The target is the Trp operon repressor from Oceanospirillales.

Target sequence: MLGLIQSQSDKKSLHRVMDVLLTPEEQEAVASRLAIMRALLNGEASQREIASRFGGSIAKVTRCSNYLKRSDEQNKQVLEANI

Starting minibinder sequence: DEEEEEEDLLEELLMLLYLIFDMLVSGRATVTYDEDERTLIIRRSDGTTIILNLGEYAEVLAKNESAARLLRALLSYANGGKTFEFSAEFEASN

Predicted starting complex, target first:
């Protein structure tokens, strides 16, 4: 219980750090990339469908897909920490 | 195309640093940095190890203060290791 409460407080502090250190554009880019990665890992949609959802940037979706292909299973688990 | 690739690497790095930092603050991993190899070594609580080579991002880190500051914040947390120390360090930098 206490560890969980501390973890949530630390996560709010991390989000404050992101607000201070990154521009709004950089934060949006991180959020967009995370959304693309989640969609690719879930397997619910093709890369084309994902690009259409996120403004038609197929190049970005392709790069995210290539990142996942060259990553081993352990690196993919970094992404799963936020899904 | 080259400018777009650099932006893509920056965004990729920022995403990875955020996720690793999130694992740190939630207690799901520990992180050490090997200066000689320029690698982050992430040891997860499930016993697995993730190795991220920062050499591929060296130029992005040199050109982009946001990425460098985020990495420094992550390593400061990993080395100093408490919720309250984390908050104090970032508030002081501003």
């Amino acid at each position: 219980m206490l560890g969980l409460i501390q973890s949530q407080s630390d996560k709010k502090s991390l989000h404050r750090v992101m607000d201070v250190l990154l521009t709004p554009e950089e934060q949006e880019a991180v959020a967009s990339r995370l959304a693309i990665m989640r969609a690719l890992l879930n397997g619910e949609a093709s890369q084309r469908e994902i690009a259409s959802r996120f403004g038609g940037s197929i190049a970005k979706v392709t790069r995210c897909s290539n990142y996942l292909k060259r990553s081993d299973e352990q690196n993919k688990q970094v992404l799963e920490a936020n899904i | 195309d080259e400018e777009e690739e650099e932006e893509d690497l920056l965004e990729e790095l920022l995403m990875l640093l955020y996720l690793i930092f999130d694992m740190l603050v939630s207690g799901r991993a520990t992180v050490t940095y090997d200066e000689d190899e320029r690698t982050l070594i992430i040891r997860r609580s499930d016993g697995t190890t993730i190795i991220l080579n920062l050499g591929e991002y060296a130029e992005v880190l040199a050109k982009n203060e946001s990425a460098a500051r985020l990495l420094r914040a992550l390593l400061s947390y990993a080395n100093g290791g408490k919720t309250f120390e984390f908050s104090a360090e970032f508030e002081a930098s501003n």

All structures and outcomes here come from computed predictions, not from measurements.

## Variant 1: E11W/V25H

Q: What happens to predicted binding of the target when the binder carries E11W/V25H?

A: Binding probably deteriorates. In the binder's first helix, E11 forms salt bridges with target R33 and K60. W11 lies against target E26, A29 and R33 but cannot replace those charge pairs. H25 keeps the contacts of V25 with target D10 and L14, adding S13 and a hydrogen bond to the D10 backbone. The lost salt bridges are a plausible cause, but two residues change and the binder also shifts on the target. The starting design remains the parent, the best design so far.

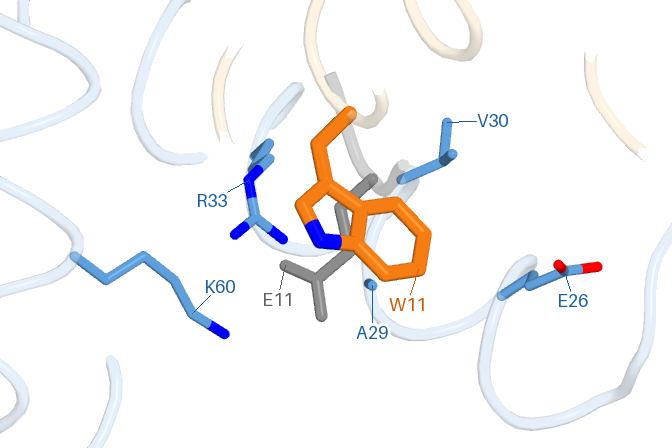
E11W near target E26, A29, V30, R33 and K60, with the old side chain gray, the new one orange and target residues blue. Each close-up shows one of several predicted models, with close polar atoms joined by dashes; the text counts only contacts that most of the models share.

## Variant 2: K82F

Q: How would K82F change the modelled interaction with the target?

A: It likely wouldn't change it. Neither lysine nor phenylalanine makes a lasting target contact from this binder loop, which may explain why trading a charge for a ring matters so little. The parent keeps K82.

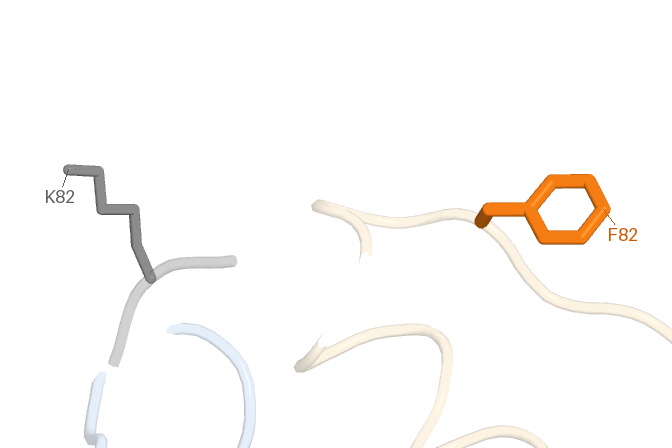
K82F, with the old binder laid onto the new pose and no target residue close enough to draw.

## Variant 3: L10K/E56K

Q: Is L10K/E56K predicted to strengthen or weaken binding to the target?

A: Predicted to strengthen it. In the first helix, binder L10 has no steady partner, whereas K10 rests against target E26 and forms a salt bridge with it. In a binder loop, E56K exchanges a salt bridge to target R70 for one to D72. Binder E12 also loses its bridge to R70. Both lysines find acidic partners, which may account for the gain, though neither is tested alone. This variant becomes the parent.

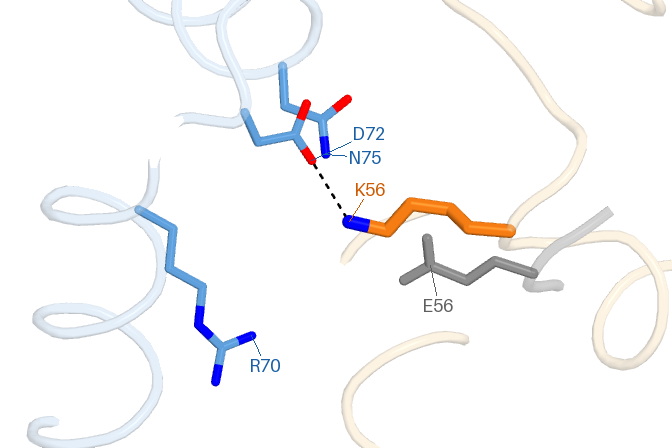
E56K with target R70, D72 and N75.

## Variant 4: E7R

Q: Relative to the parent, is the E7R variant a tighter or a looser binder?

A: Neither; predicted affinity roughly matches the parent's. Although binder position 7 lies in the first helix, neither glutamate nor arginine engages the target consistently, so reversing the charge appears to disturb little. The substitution is not kept.

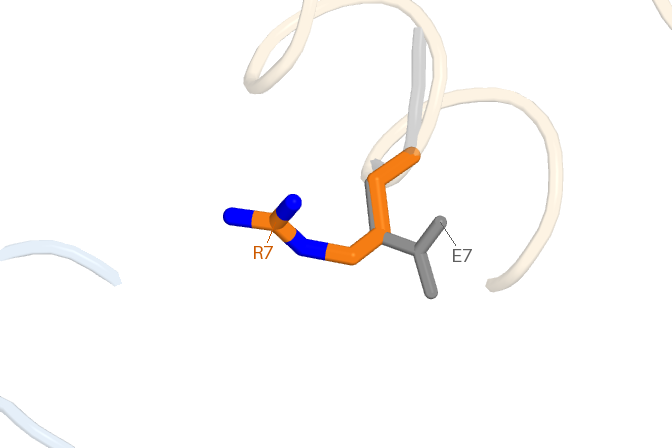
E7R, with no target residue near enough to show.

## Variant 5: L70F

Q: What happens to predicted binding when the binder carries L70F?

A: Binding probably stays level. In the binder's third helix, L70 sits against target M18 and L21, while F70 keeps M18 and trades L21 for target L14. Binder Y18 and V25 also pick up contacts with target V30 and K11, respectively. One hydrophobic arrangement seems about as good as the other, and the parent keeps L70.

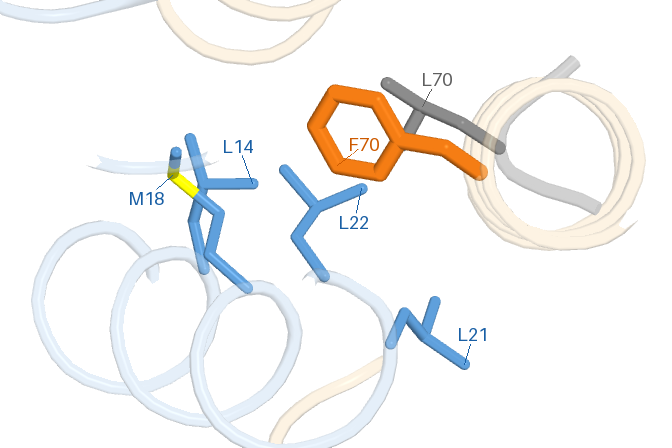
L70F with target L14, M18, L21 and L22.

## Variant 6: F21Q

Q: How would F21Q change the interaction with the target?

A: It would be expected to weaken it. Binder F21, in the first helix, leans on target L14. Q21 touches both that leucine and target M18, but a polar amide is probably a poorer cover for these nonpolar side chains than an aromatic ring. Reaching more residues need not mean a better fit. F21 stays.

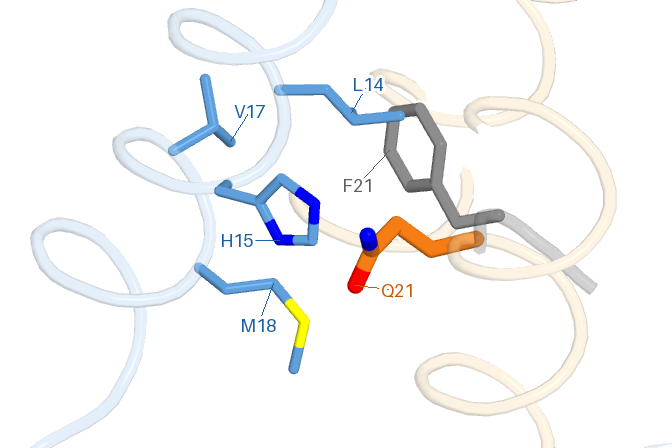
F21Q with target L14, H15, V17 and M18.

## Variant 7: Y18L

Q: Is Y18L predicted to strengthen or weaken binding?

A: Predicted to weaken it. From the first helix, binder Y18 nestles against target L14, M18 and L34 and hydrogen-bonds to H15. Leucine retains only the M18 contact. Nearby, binder D22 loses its salt bridge to target K11, and binder V25 and L70 lose some packing. Leucine is hydrophobic, but it apparently lacks the reach and the polar tip that suit tyrosine to this site. The parent is unchanged.

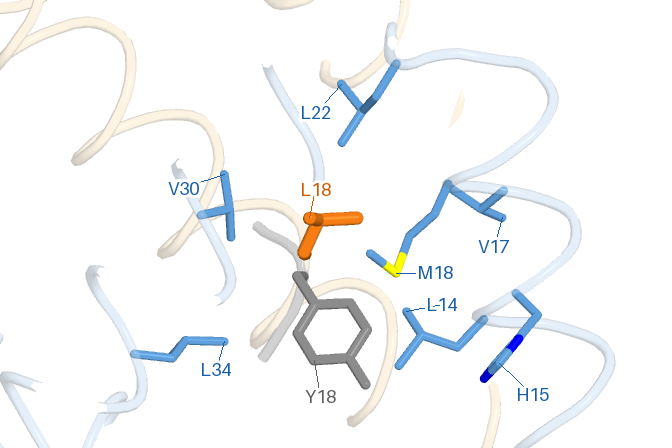
Y18L with target L14, H15, V17, M18, L22, V30 and L34.

## Variant 8: I50S/S66Y

Q: Relative to the parent, is the I50S/S66Y variant a tighter or a looser binder?

A: Far looser, by prediction. I50, on the binder's third strand, lies against target Q77 and V78, whereas the small, polar S50 only grazes Q74 and V78. In the third helix, binder S66 hydrogen-bonds to target E26 and the backbone of L21; Y66 touches L21 but makes neither bond. Lost packing, lost hydrogen bonds or both could explain the large drop. Neither substitution is kept.

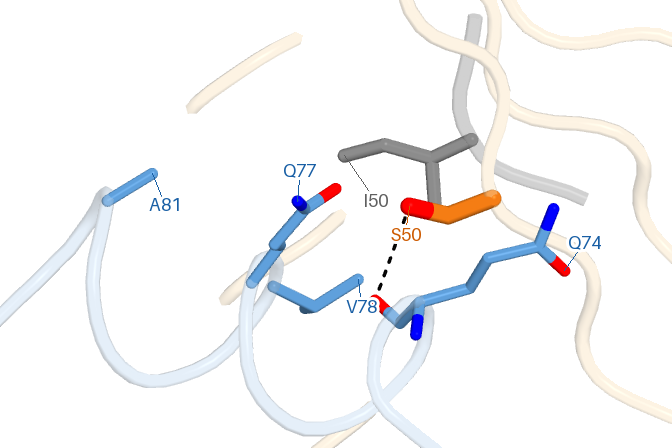
I50S with target Q74, Q77, V78 and A81.

## Variant 9: Y18N/R69L

Q: What happens to predicted binding when the binder carries Y18N/R69L?

A: Binding probably deteriorates. Binder N18 reaches only target M18, giving up the tyrosine's contacts with target L14 and L34 and its hydrogen bond to H15. In the third helix, binder position 69 touches target L21 as either arginine or leucine. The resemblance to Y18L points to the missing tyrosine, although a cost from R69L cannot be excluded. The parent stands.

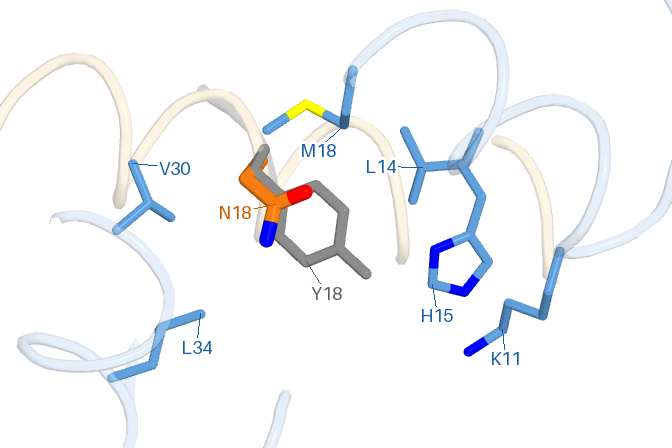
Y18N with target K11, L14, H15, M18, V30 and L34.

## Variant 10: F86Y

Q: How would F86Y change the modelled interaction?

A: It likely wouldn't change it. F86, in the binder's fourth helix, has no persistent contact with the target, and the added hydroxyl of tyrosine finds none either. The parent keeps F86.

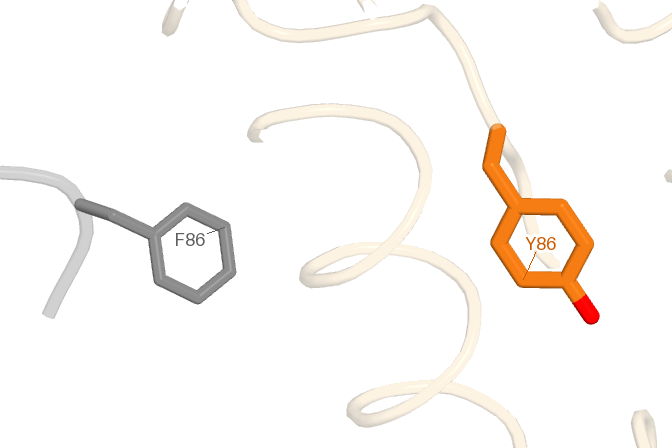
F86Y, with the old binder overlaid on the new pose and no target residue within drawing range.

## Variant 11: F84T

Q: Is F84T predicted to strengthen or weaken binding?

A: Neither; predicted binding stays about the same. Binder F84, also in the fourth helix, only brushes target R16, and the smaller threonine has no steady contact. So light a touch seems dispensable. The substitution is not carried forward.

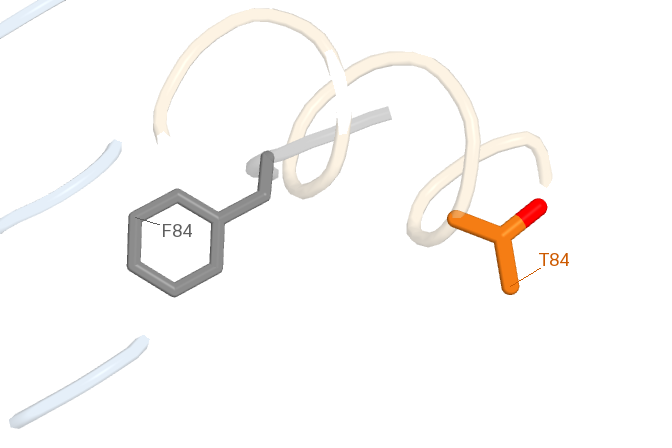
F84T, with the old binder laid onto the new pose and no target residue near enough to show.

## Variant 12: L19F

Q: Relative to the parent, is the L19F variant a tighter or a looser binder?

A: Looser, according to the prediction. Binder L19, in the first helix, fits among target L34, V78, L79 and N82. F19 keeps most of these neighbours, losing V78 and reaching I83. Since both side chains are hydrophobic, the likely difficulty is shape: a larger, flat ring may fit this site less well than branched leucine. L19 stays.

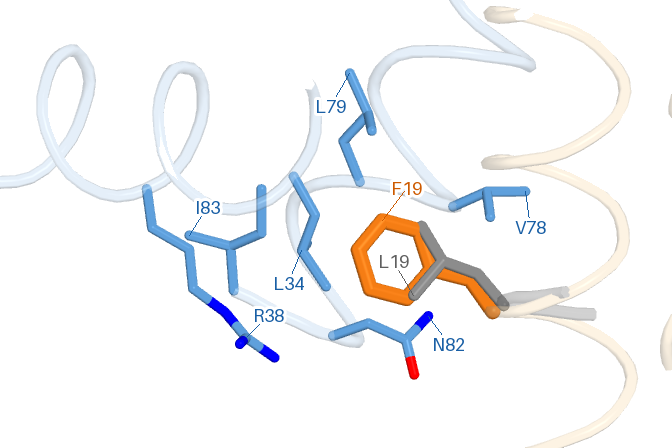
L19F with target L34, R38, V78, L79, N82 and I83.

## Variant 13: Y18V/L19D

Q: What happens to predicted binding when the binder carries Y18V/L19D?

A: Binding probably deteriorates sharply. Binder V18 touches target M18 and V30 but loses the tyrosine's hold on target L14, H15 and L34. Binder D19 hydrogen-bonds to target N82 while giving up L34, V78 and L79. The salt bridge from binder D22 to target K11 also disappears. Shrinking one side chain and putting a charge beside a nonpolar surface probably costs much more than the new hydrogen bonds return. The parent is retained.

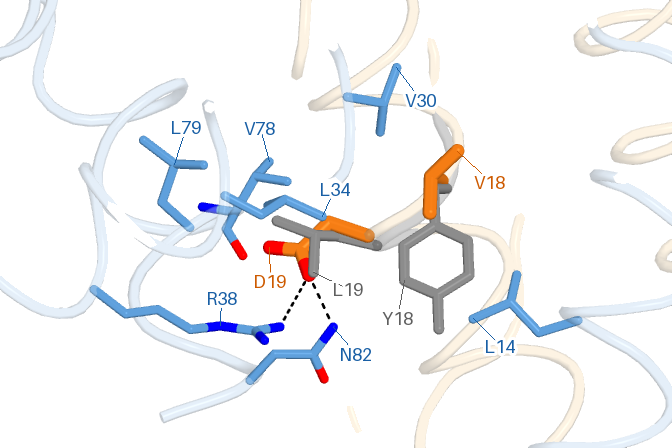
Y18V/L19D with target L14, V30, L34, R38, V78, L79 and N82.

## Variant 14: L19F/K56R

Q: How would L19F/K56R change the interaction with the target?

A: It would be expected to weaken it. This time binder F19 keeps all the leucine's neighbours and adds target I83, but binder Y18 loses contact with target L34. In the loop, binder K56 pairs with target D72, whereas R56 sits near the like-charged target R70. L19F is already unfavorable alone, so any further cost from repulsion is uncertain. Neither substitution is kept.

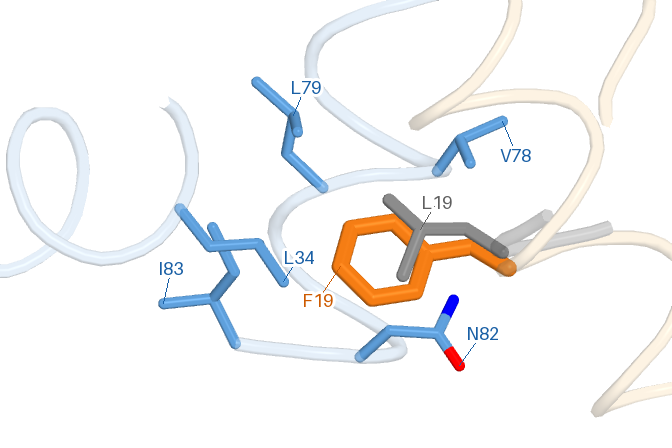
L19F with target L34, V78, L79, N82 and I83.

## Variant 15: I20T

Q: Is I20T predicted to strengthen or weaken binding?

A: Predicted to strengthen it. Binder position 20, in the first helix, only grazes target V78 with either side chain, so its own contacts do not explain the gain. On the third strand, binder L52 now meets target V78, and the backbone of N53 hydrogen-bonds to target N75. The smaller threonine may let that strand settle against the target, even though binder E12 ends up near the like-charged target E73. This variant becomes the parent, carrying L10K/I20T/E56K.

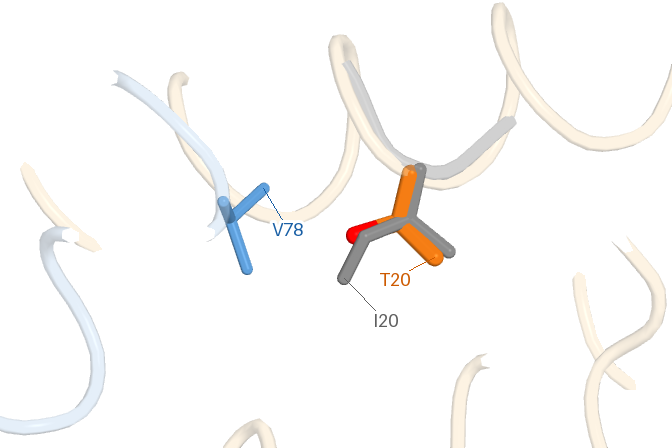
I20T with target V78.

## Variant 16: E12R/M23F

Q: Relative to the parent, is the E12R/M23F variant a tighter or a looser binder?

A: Much looser, by prediction. Both positions are in the binder's first helix. R12 keeps the contact with target Y67 and escapes E73, but brings its positive charge close to target R33 and R70. M23F trades target N82 for V78 and A81, while binder L16 and L52 both lose their contact with V78. Repulsion and crowding are both plausible, and this pair cannot separate them. The parent is unchanged.

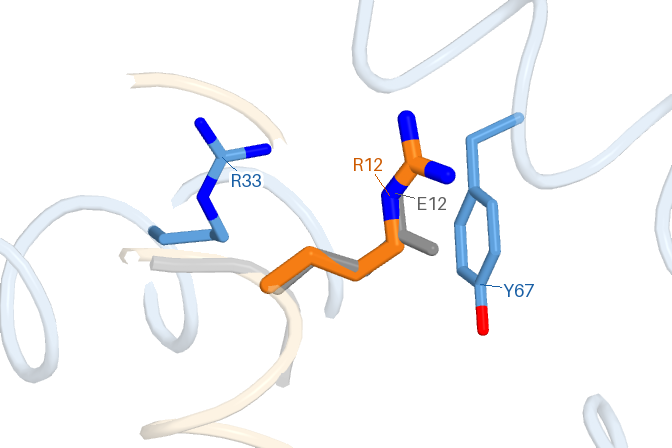
E12R with target R33 and Y67.

## Variant 17: T20S/L70M

Q: What happens to predicted binding when the binder carries T20S/L70M?

A: Binding probably deteriorates. Binder S20, like T20, only skims target V78. Binder M70 keeps the leucine's contacts with target M18 and L21 and adds L22. The losses lie elsewhere: binder Y18 no longer touches or hydrogen-bonds to target H15, and binder S66 loses its bond to the target L21 backbone. These indirect changes may explain the decline, but cannot be assigned to either substitution. T20 and L70 stay.

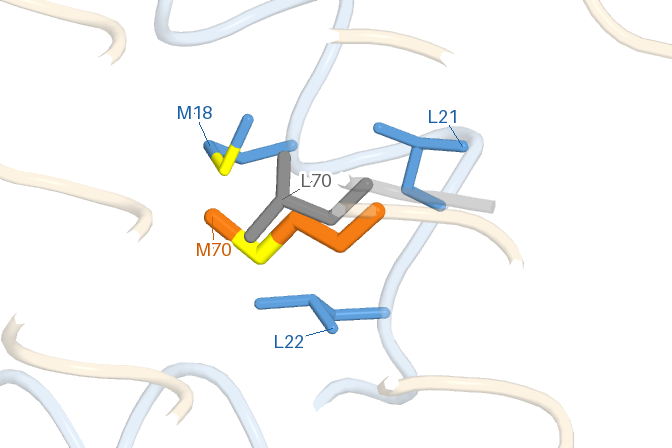
L70M with target M18, L21 and L22.

## Variant 18: E5Q/F84M

Q: How would E5Q/F84M change the modelled interaction?

A: It likely wouldn't change it. Binder E5, early in the first helix, only brushes target R63, and in this parent F84 rests on target S13 and L14. Neither Q5 nor M84 holds a steady contact, which suggests that these interactions contribute little. The parent stands.

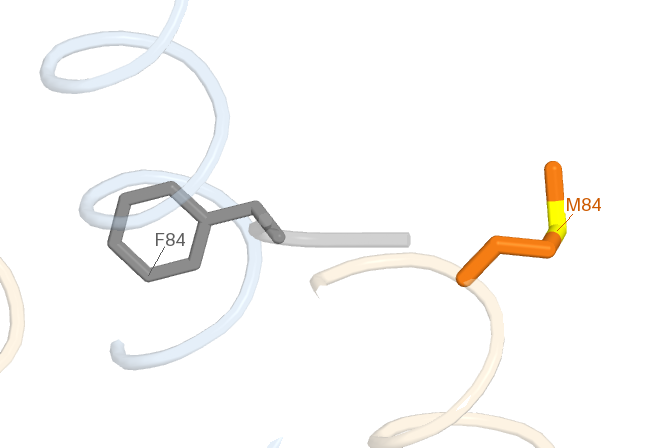
F84M, with the old binder overlaid on the new pose and no target residue close enough to draw.

## What the predictions favor

The best design is variant 15, carrying L10K/I20T/E56K. It is predicted to bind far better than the starting design, and its interface is modelled with confidence.

Final sequence: DEEEEEEDLKEELLMLLYLTFDMLVSGRATVTYDEDERTLIIRRSDGTTIILNLGKYAEVLAKNESAARLLRALLSYANGGKTFEFSAEFEASN

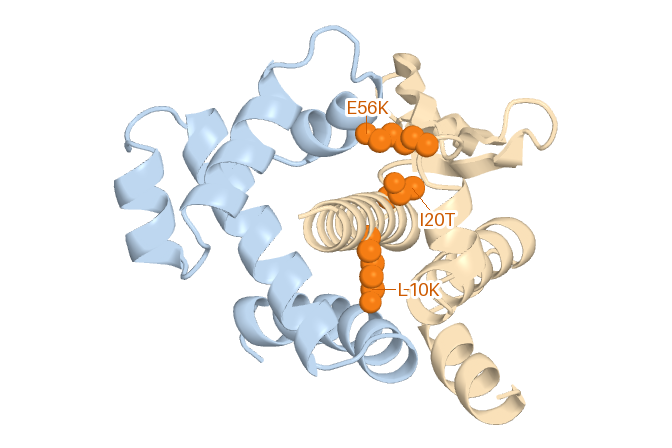
The final complex, with the target pale blue, the binder pale orange and side chains that differ from the start as orange spheres.

The predictions favor a first helix with a well-fitted hydrophobic face. Binder position 18 prefers tyrosine, which spans target L14, M18 and L34 and hydrogen-bonds to H15. Position 19 prefers leucine against target L34 and L79, and position 21 prefers phenylalanine to glutamine. Binder L14 and M15 extend this face, though no variant tests them.

Around it, the favored designs pair opposite charges: binder E11 with target R33 and K60, binder K10 with target E26, and binder K56 with target D72 or, in the final model, E73. They also keep a hydrophobic I50 against target V78 and a small, hydrogen-bonding S66 beside target L21 and E26. All of these preferences rest on paired substitutions. Single substitutions show that threonine is favored over isoleucine at binder position 20, apparently indirectly, and that position 70 accepts leucine or phenylalanine.

The predictions argue against shrinking binder Y18, placing a ring at 19 or a polar amide at 21. Less directly, they disfavor an acid at 19, and arginine at 12 combined with extra bulk at 23. The substitutions tried at binder positions 5, 7, 82, 84 and 86 make little predicted difference.